# A minibinder for a Corynebacterium DUF4192 family protein

An arginine juts from a helix of the target, a DUF4192 family protein from Corynebacterium, and the starting binder gathers aspartates around it. Nearby, a strand of this 86-residue minibinder pairs with a strand of the target. Nothing here has been tested at the bench: all structures and effects on binding are computed.

The target, possibly one domain of the full protein: MSTHSHTLASHGEILANLPGILGFYPNNSLILAFFVDDEGVDTVRLGPVARFDLDEAVEKLTESRGRFAAWVHHLELDAVIAYMISDDIAQPVFDETATYLTSGASPLPPLLGVVQVPEIVTGAAWWSVYQ

The starting binder: MEELEKILKKYGYELLEFEEYYDEEDGVIVFSLTIKDEDGEKIRVDIDENGVVMVQDANGNPEFFDVDQAPDEIKEVYEKIMESRQ

The two are predicted to dock like this:
Amino acid sequence: MSTHSHTLASHGEILANLPGILGFYPNNSLILAFFVDDEGVDTVRLGPVARFDLDEAVEKLTESRGRFAAWVHHLELDAVIAYMISDDIAQPVFDETATYLTSGASPLPPLLGVVQVPEIVTGAAWWSVYQ
Amino acid sequence: MEELEKILKKYGYELLEFEEYYDEEDGVIVFSLTIKDEDGEKIRVDIDENGVVMVQDANGNPEFFDVDQAPDEIKEVYEKIMESRQ
């Protein structure tokens, strides 16, 4: 039995790579990690990563809904995982953001998960808030 | 626009392209710039008439924010664009 096909990175692996991708350690941020289906391989790969200030993400996504959806379509992005990263923003902001992202009003490709992360450090706790 | 080129050059950027378009779904005018940094990397900057900014790095990773939170070069570009539309 082989499980060595190119599988999706875990949440921990994606979070660990964010500083390298972004050029800084994200905080107070909504991170949208997009994935593309590689037809030549039975896996998906990490595509672009978008960042918003967490407490303004719903407003910015709403204000640019059409342009964001067009960007997703143009790049043929197949899926997304959302990471809400903060150690000092109130829980209602996380809850409202997750509600928006899962609402069908958001301009996202299929949402694979929404994850709340208190901080980006080795061994940091995180948890899924979307089922 | 030579004025935008001067602003960007002051901060070490070269303006490669400038486009203005109306986005029908969002109902806003968007000012789209392609700029080149000192390392030769191309960066895309979209600013709408309400100050919503997207900066896309050379690897295609976008960051979204309000112009009020933007670097000075983007603020100056926005101010110049909005001035010319008065």
């Amino acid at each position: 039995m082989s499980t060595h096909s190119h599988t999706l990175a875990s949440h921990g692996e994606i979070l660990a790579n964010l500083p390298g991708i972004l050029g800084f350690y994200p905080n107070n941020s909504l991170i949208l990690a997009f994935f593309v289906d590689d037809e030549g391989v039975d896996t998906v790969r990490l595509g672009p990563v978008a960042r918003f200030d967490l407490d303004e993400a719903v407003e910015k996504l709403t204000e640019s809904r059409g342009r964001f959806a067009a960007w997703v379509h143009h790049l043929e992005l197949d899926a997304v995982i959302a990471y809400m990263i903060s150690d000092d923003i109130a829980q209602p902001v996380f809850d409202e953001t997750a509600t928006y992202l899962t609402s069908g009003a958001s301009p996202l490709p299929p949402l694979l998960g929404v994850v709340q992360v208190p901080e980006i450090v080795t061994g940091a706790a995180w948890w899924s808030v979307y089922q | 626009m030579e004025e935008l080129e001067k602003i960007l050059k002051k901060y070490g950027y070269e303006l490669l392209e400038f486009e203005e378009y109306y986005d029908e779904e969002d109902g806003v005018i968007v000012f789209s710039l392609t700029i080149k940094d000192e390392d030769g990397e191309k960066i895309r900057v979209d600013i709408d008439e309400n100050g919503v900014v997207m900066v896309q790095d050379a690897n295609g990773n976008p960051e979204f924010f309000d112009v009020d939170q933007a670097p000075d070069e983007i603020k100056e570009v926005y101010e110049k664009i909005m001035e010319s539309r008065q």

The arginine is the target's R67. Each round mutates the working design, meaning the best so far, and is judged against it.

## The pairing strand and the acidic loop

How does D66S affect the binder? D66, on its fifth strand, packs against the target's K60 and forms a salt bridge with it.

It probably outperforms the starting design, and it becomes the working design. S66 hydrogen-bonds to K60, while the binder's E25 loses its salt bridge to the target's R65. A small polar group seems to serve here without needing a charge.

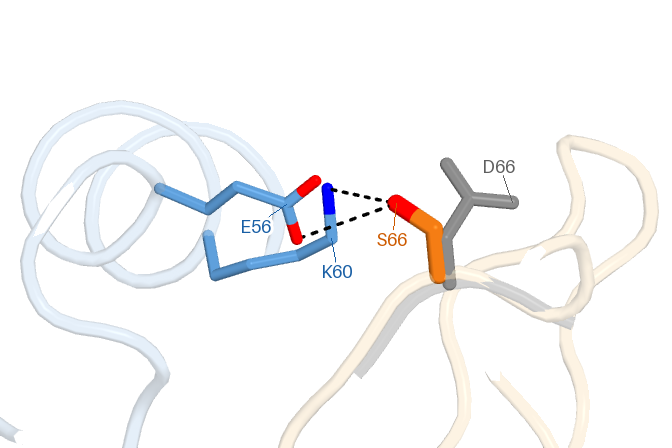
D66S beside the target's E56 and K60, with the old side chain gray, the new one orange and target residues blue. Throughout, dashed lines are the polar contacts of just the one model drawn; the description keeps to bonds found in a majority of the models.

Is the interaction likely to be reinforced by S66L, which replaces the serine bonded to the target's K60?

No, it is likely undermined severely, and the model cannot place the binder reliably. Leucine is bulkier than serine or aspartate and has no polar group to offer the lysine, which may explain the loss.

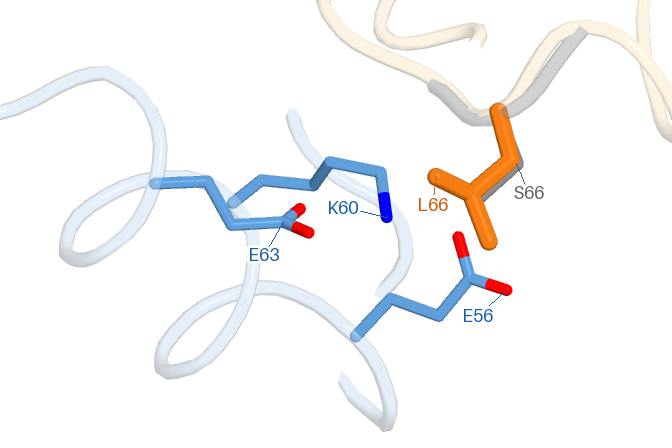
S66L overlaid on the earlier pose, near the target's E56, K60 and E63.

Does E63W enhance affinity, reduce it or leave it alone? The binder's E63 lies against the target's R51 in a salt bridge.

It is predicted to reduce affinity greatly. No dependable pose emerges. Tryptophan can stack on arginine, but that apparently cannot replace the charge pair.

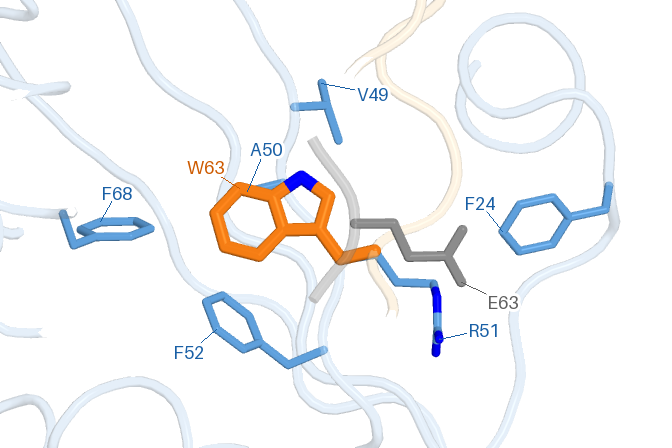
E63W overlaid on the earlier pose, with target residues including F24, R51 and F52.

How does D26E compare with the working design? The binder's loop residue D26 nestles against the target's S64, G66 and R67, hydrogen-bonding to the backbone of the last two and pairing with R67's charge.

It probably falls far short, and its placement is uncertain. The charge is unchanged, so length is the likely problem: an extra methylene could push the carboxylate out of register with the backbone.

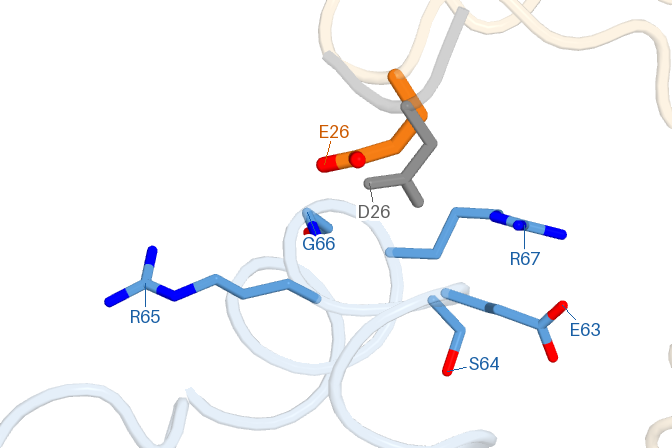
D26E overlaid on the earlier pose, along the target's E63 to R67.

Would P62F+F65I strengthen the interaction? The binder's P62 rests on the target's A50 and W71 and shares a backbone hydrogen bond with R51. The binder's F65 only grazes the target's E56 and K60.

No, the pair likely weakens it. F62 contacts the target's F34, A50 and F68 and adds a backbone bond to V49, while I65 skims R51 and K60. The binder's M54 and Q56 now meet the target's W71, but its V52 leaves the target's E63. The ring may force an awkward rearrangement, though either mutation could be responsible.

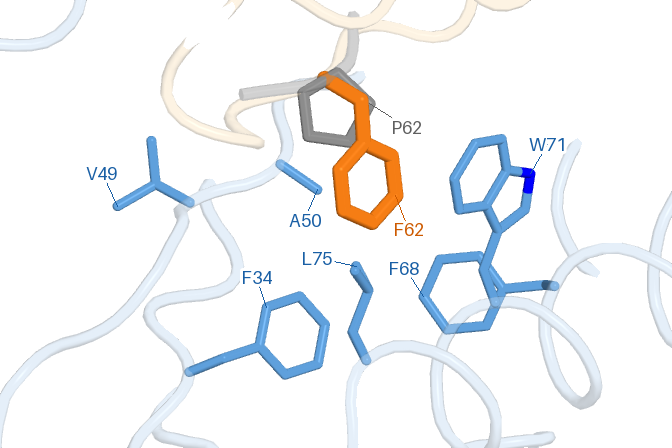
P62F among target residues including F34, A50, F68 and W71.

Is V28N+E63D enhancing, reducing or neutral for affinity? The binder's V28 brushes the target's R67, and its E63 pairs with the target's R51.

The prediction is strongly reducing, with no trustworthy pose. Aspartate may be too short to hold R51 as glutamate does, but asparagine could also unsettle the binder's second strand.

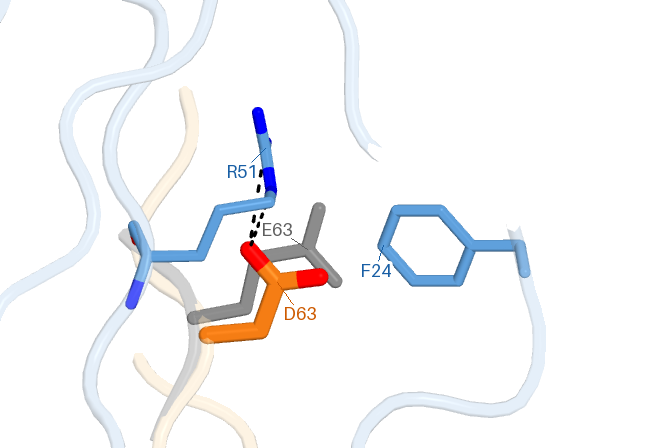
E63D beside the target's F24 and R51.

## Around the rim

What does E25T do to the binder? At this stage its loop residue E25 simply rests on the target's G66.

It probably matches the working design, so E25 stays. T25 makes the same contact, which suggests that it needs neither a long side chain nor a charge.

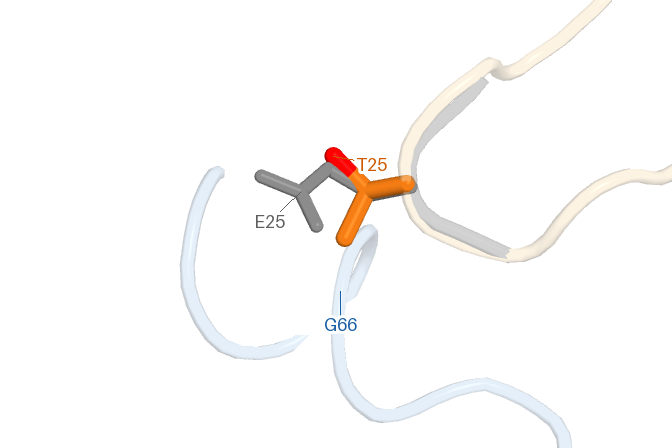
E25T next to the target's G66.

Is binding likely to gain from Y13F? Y13 sits in a binder loop with no lasting contact to the target.

No, it is likely left as is, and Y13 is retained. F13 also stays clear of the target, so the missing hydroxyl presumably goes unnoticed.

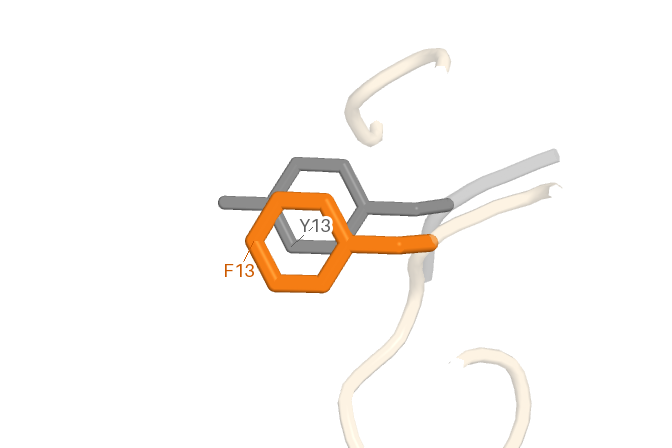
Y13F, with no target residue close enough to be drawn.

## The hydrophobic patch and the ends of the strand

Which way does V30I+F64R move affinity? The binder's V30 leans on the target's R67. Its F64 packs against the target's F52 and F68 and bonds to R51 through the backbone.

Affinity is predicted to drop sharply, and the model settles on no clear arrangement. Arginine would bring a charge into an aromatic patch, close to the target's own positive charges. That is a plausible cause, although the larger I30 may contribute.

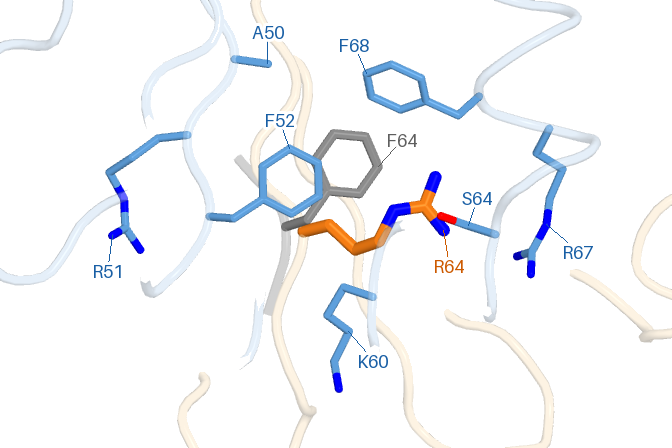
F64R overlaid on the earlier pose, with target residues including F52, R67 and F68.

How does P62V fare? The binder's proline sits on the target's A50 and W71, with a backbone bond to R51.

It probably beats the working design and is carried forward. V62 keeps these contacts and adds a backbone bond to the target's V49. The binder's G60 gains a backbone bond to the target's W71, and its D26 bonds to the backbone of R65, though its D23 slips off R67. Valine suits strands and has the amide hydrogen that proline lacks. Phenylalanine made the V49 bond too, so valine's compact size may also matter.

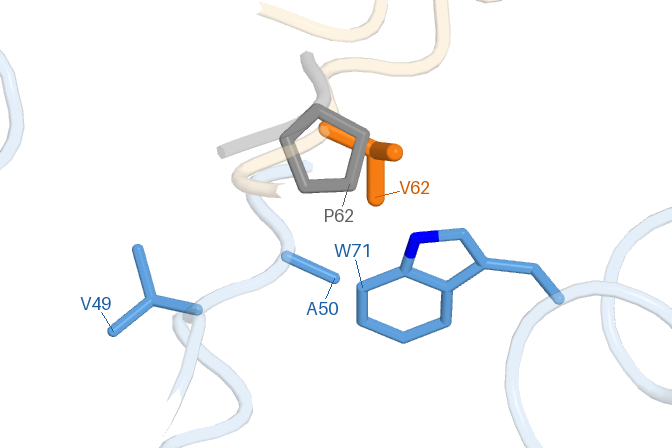
P62V beside the target's V49, A50 and W71.

Is the interaction reinforced by G60D+Q69R? The binder's G60 has only its backbone bond to the target's W71, and Q69, in the loop after the pairing strand, makes no regular contact.

Yes, it is likely reinforced, and both mutations join the working design. D60 keeps the bond and packs against the target's L75. R69 forms salt bridges with the target's D53, D55 and E56, and the binder's S66 gains a hydrogen bond to E56. A positive charge facing this acidic cluster is an appealing explanation, but neither mutation is tested alone.

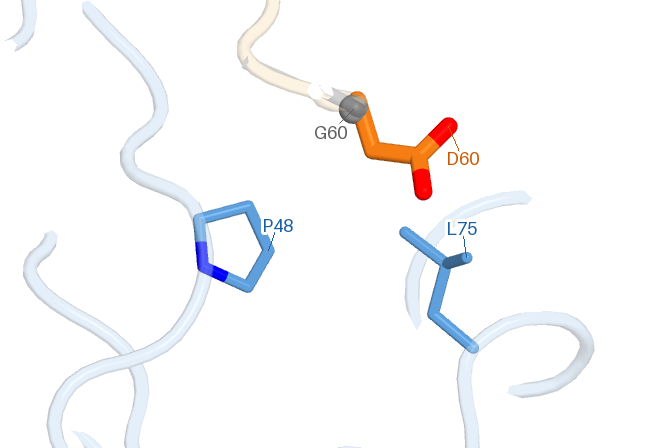
G60D near the target's P48 and L75.

## Beside the target's R67 and W71

Does D23H raise affinity, lower it or neither? D23, on the binder's first strand, now only skims the target's R67.

It is predicted to be neutral and is not kept. H23 lies against the target's G66 and R67, while the binder's D26 loses its backbone contact with R65. The gain and loss may cancel.

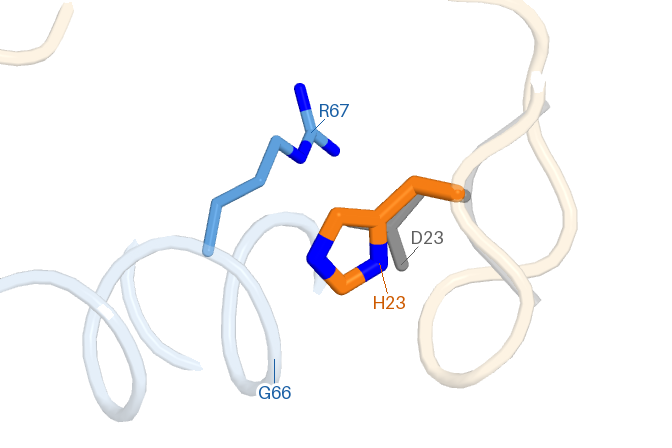
D23H beside the target's G66 and R67.

How does D23E, which lengthens that same loosely engaged aspartate, measure up?

It probably performs about as well as the working design, which keeps D23. E23 reaches the target's G66 and R67, but the binder's D26 stops packing on R67. With aspartate, histidine and glutamate faring alike, this position seems tolerant.

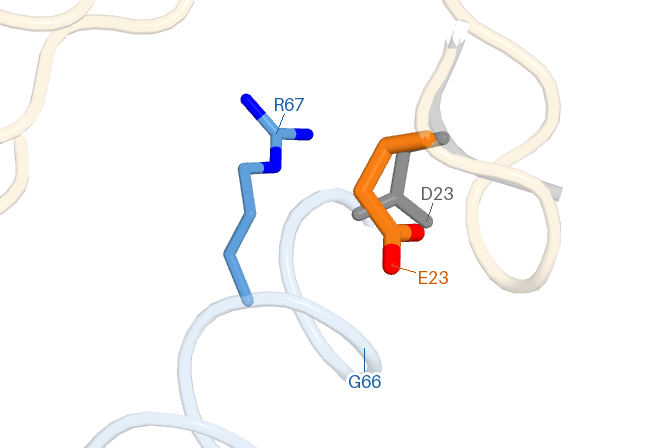
D23E beside the target's G66 and R67.

Would Q56V tighten binding? Q56, on the binder's fourth strand, makes glancing contact with the target's W71.

No, binding is likely unchanged, and the glutamine stays. V56 is just as marginal against W71, so its hydrophobic surface probably buries little.

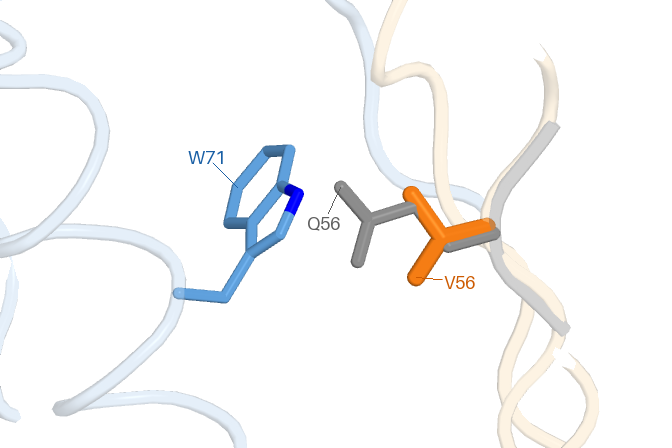
Q56V near the target's W71.

## Along the paired strands

What is the effect of N61W+E63I on affinity? The binder's N61 packs on the target's V49 and hydrogen-bonds to its backbone, while the binder's E63 pairs with the target's R51.

A large reduction is predicted. W61 merely brushes the target's I21, L22 and V49, and I63 packs on F24 and R51 without a salt bridge. The binder's D60 trades the target's W71 and L75 for a backbone bond to V49. Losing well-placed polar interactions is the likely cost, though it cannot be assigned to either mutation.

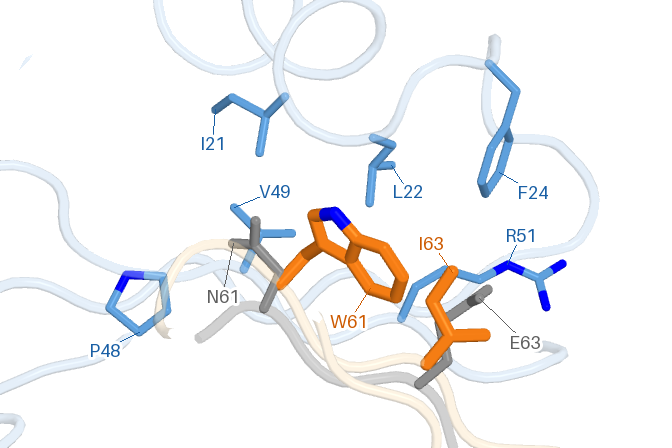
N61W+E63I with target residues including I21, F24, V49 and R51.

How does Q56P+F65P compare with the working design? Both binder residues make only light contact, Q56 with the target's W71 and F65 with E56 and K60.

It probably does far worse. P56 loses touch with the target, and P65 makes a backbone bond to its K60. The binder's D60 loses its bond to W71, and its F64 leaves the target's S64. Prolines remove amide hydrogens and constrain the backbone, so either could distort the binder's sheet.

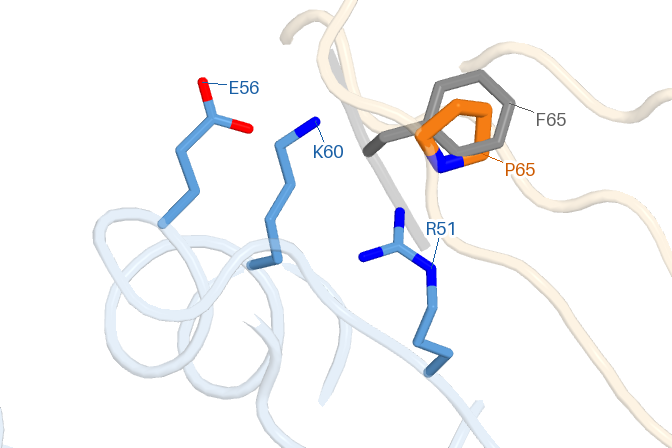
F65P near the target's R51, E56 and K60.

Is the interaction strengthened by F64W? The binder's F64 packs against the target's F52, S64 and F68 and shares a backbone bond with R51.

No, it likely stays about the same, and F64 remains. W64 preserves those contacts, reaches the target's R67 and hydrogen-bonds to S64. However, the binder's D26 and D60 lose their bonds to the target's R65 and W71, respectively. The patch seems to accept a larger aromatic without rewarding it.

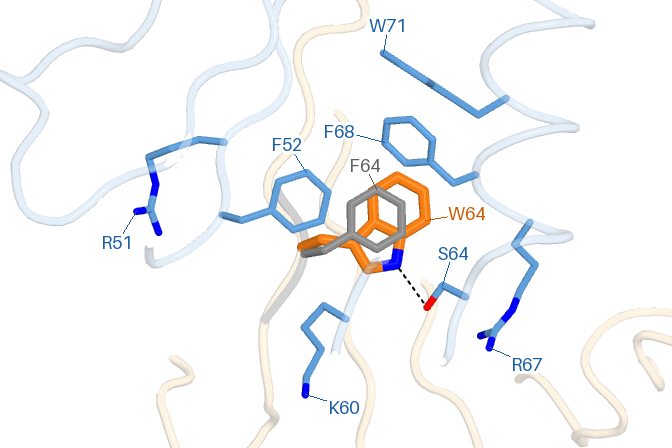
F64W among target residues including F52, S64, R67 and F68.

Does Q56G+F65D help affinity, harm it or leave it unchanged? Again, the binder's Q56 grazes the target's W71, and its F65 grazes E56 and K60.

It is predicted to harm affinity greatly. The binder adopts a different pose, in which neither new residue keeps a contact. The light contacts lost hardly explain this. Glycine and aspartate are both poor strand formers, and F65 may support the binder's own fold.

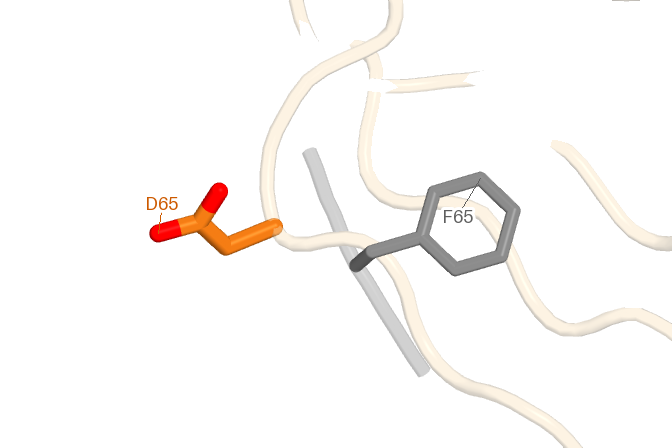
F65D with the old binder overlaid on the new pose and no target residue close enough to be drawn.

## What the site wants

The best design carries G60D+P62V+D66S+Q69R. It is predicted to bind far better than the start, and its interface is modelled with confidence.

Its sequence: MEELEKILKKYGYELLEFEEYYDEEDGVIVFSLTIKDEDGEKIRVDIDENGVVMVQDANDNVEFFSVDRAPDEIKEVYEKIMESRQ

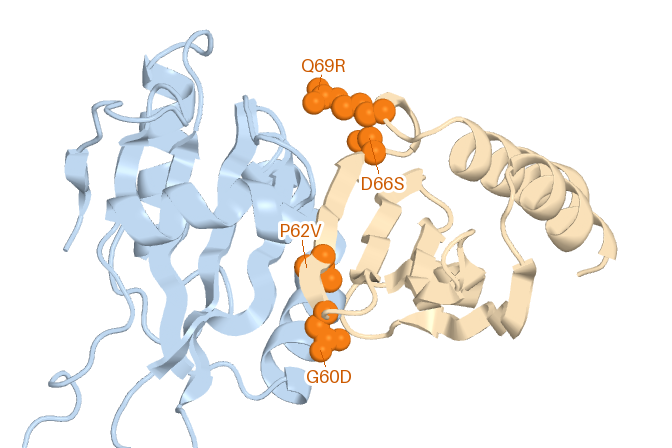
The whole final complex, with the target pale blue, the binder pale orange and side chains that differ from the start as orange spheres.

The predictions favor a regular binder strand paired with the target's V49 to R51. They prefer a compact valine at binder position 62, over the target's A50 and W71, and an aromatic at 64 against F52 and F68. Binder position 63 does best as glutamate facing the target's R51, since every variant replacing it fares much worse. The binder's N61 bonds to the target's V49 backbone and is changed only alongside another mutation.

Around that strand, the predictions favor precisely sized polar groups. The binder's D26 fits the target backbone at R65 to R67, while its V30 and D48 also hold R67. Serine suits binder position 66, by the target's E56 and K60. The binder's D60 and R69 are favored as a pair, one against the target's L75 and the other facing D53, D55 and E56.

Binder positions 13, 23 and 25 tolerate the substitutions tried, and 56 accepts valine, all without predicted gain. The models argue against lengthening D26, putting leucine at 66 or tryptophan at 63. Less certainly, because the mutations come in pairs, they also argue against a bulky ring at 62, a charge at 64, and residues that disrupt the strands at 56 and 65.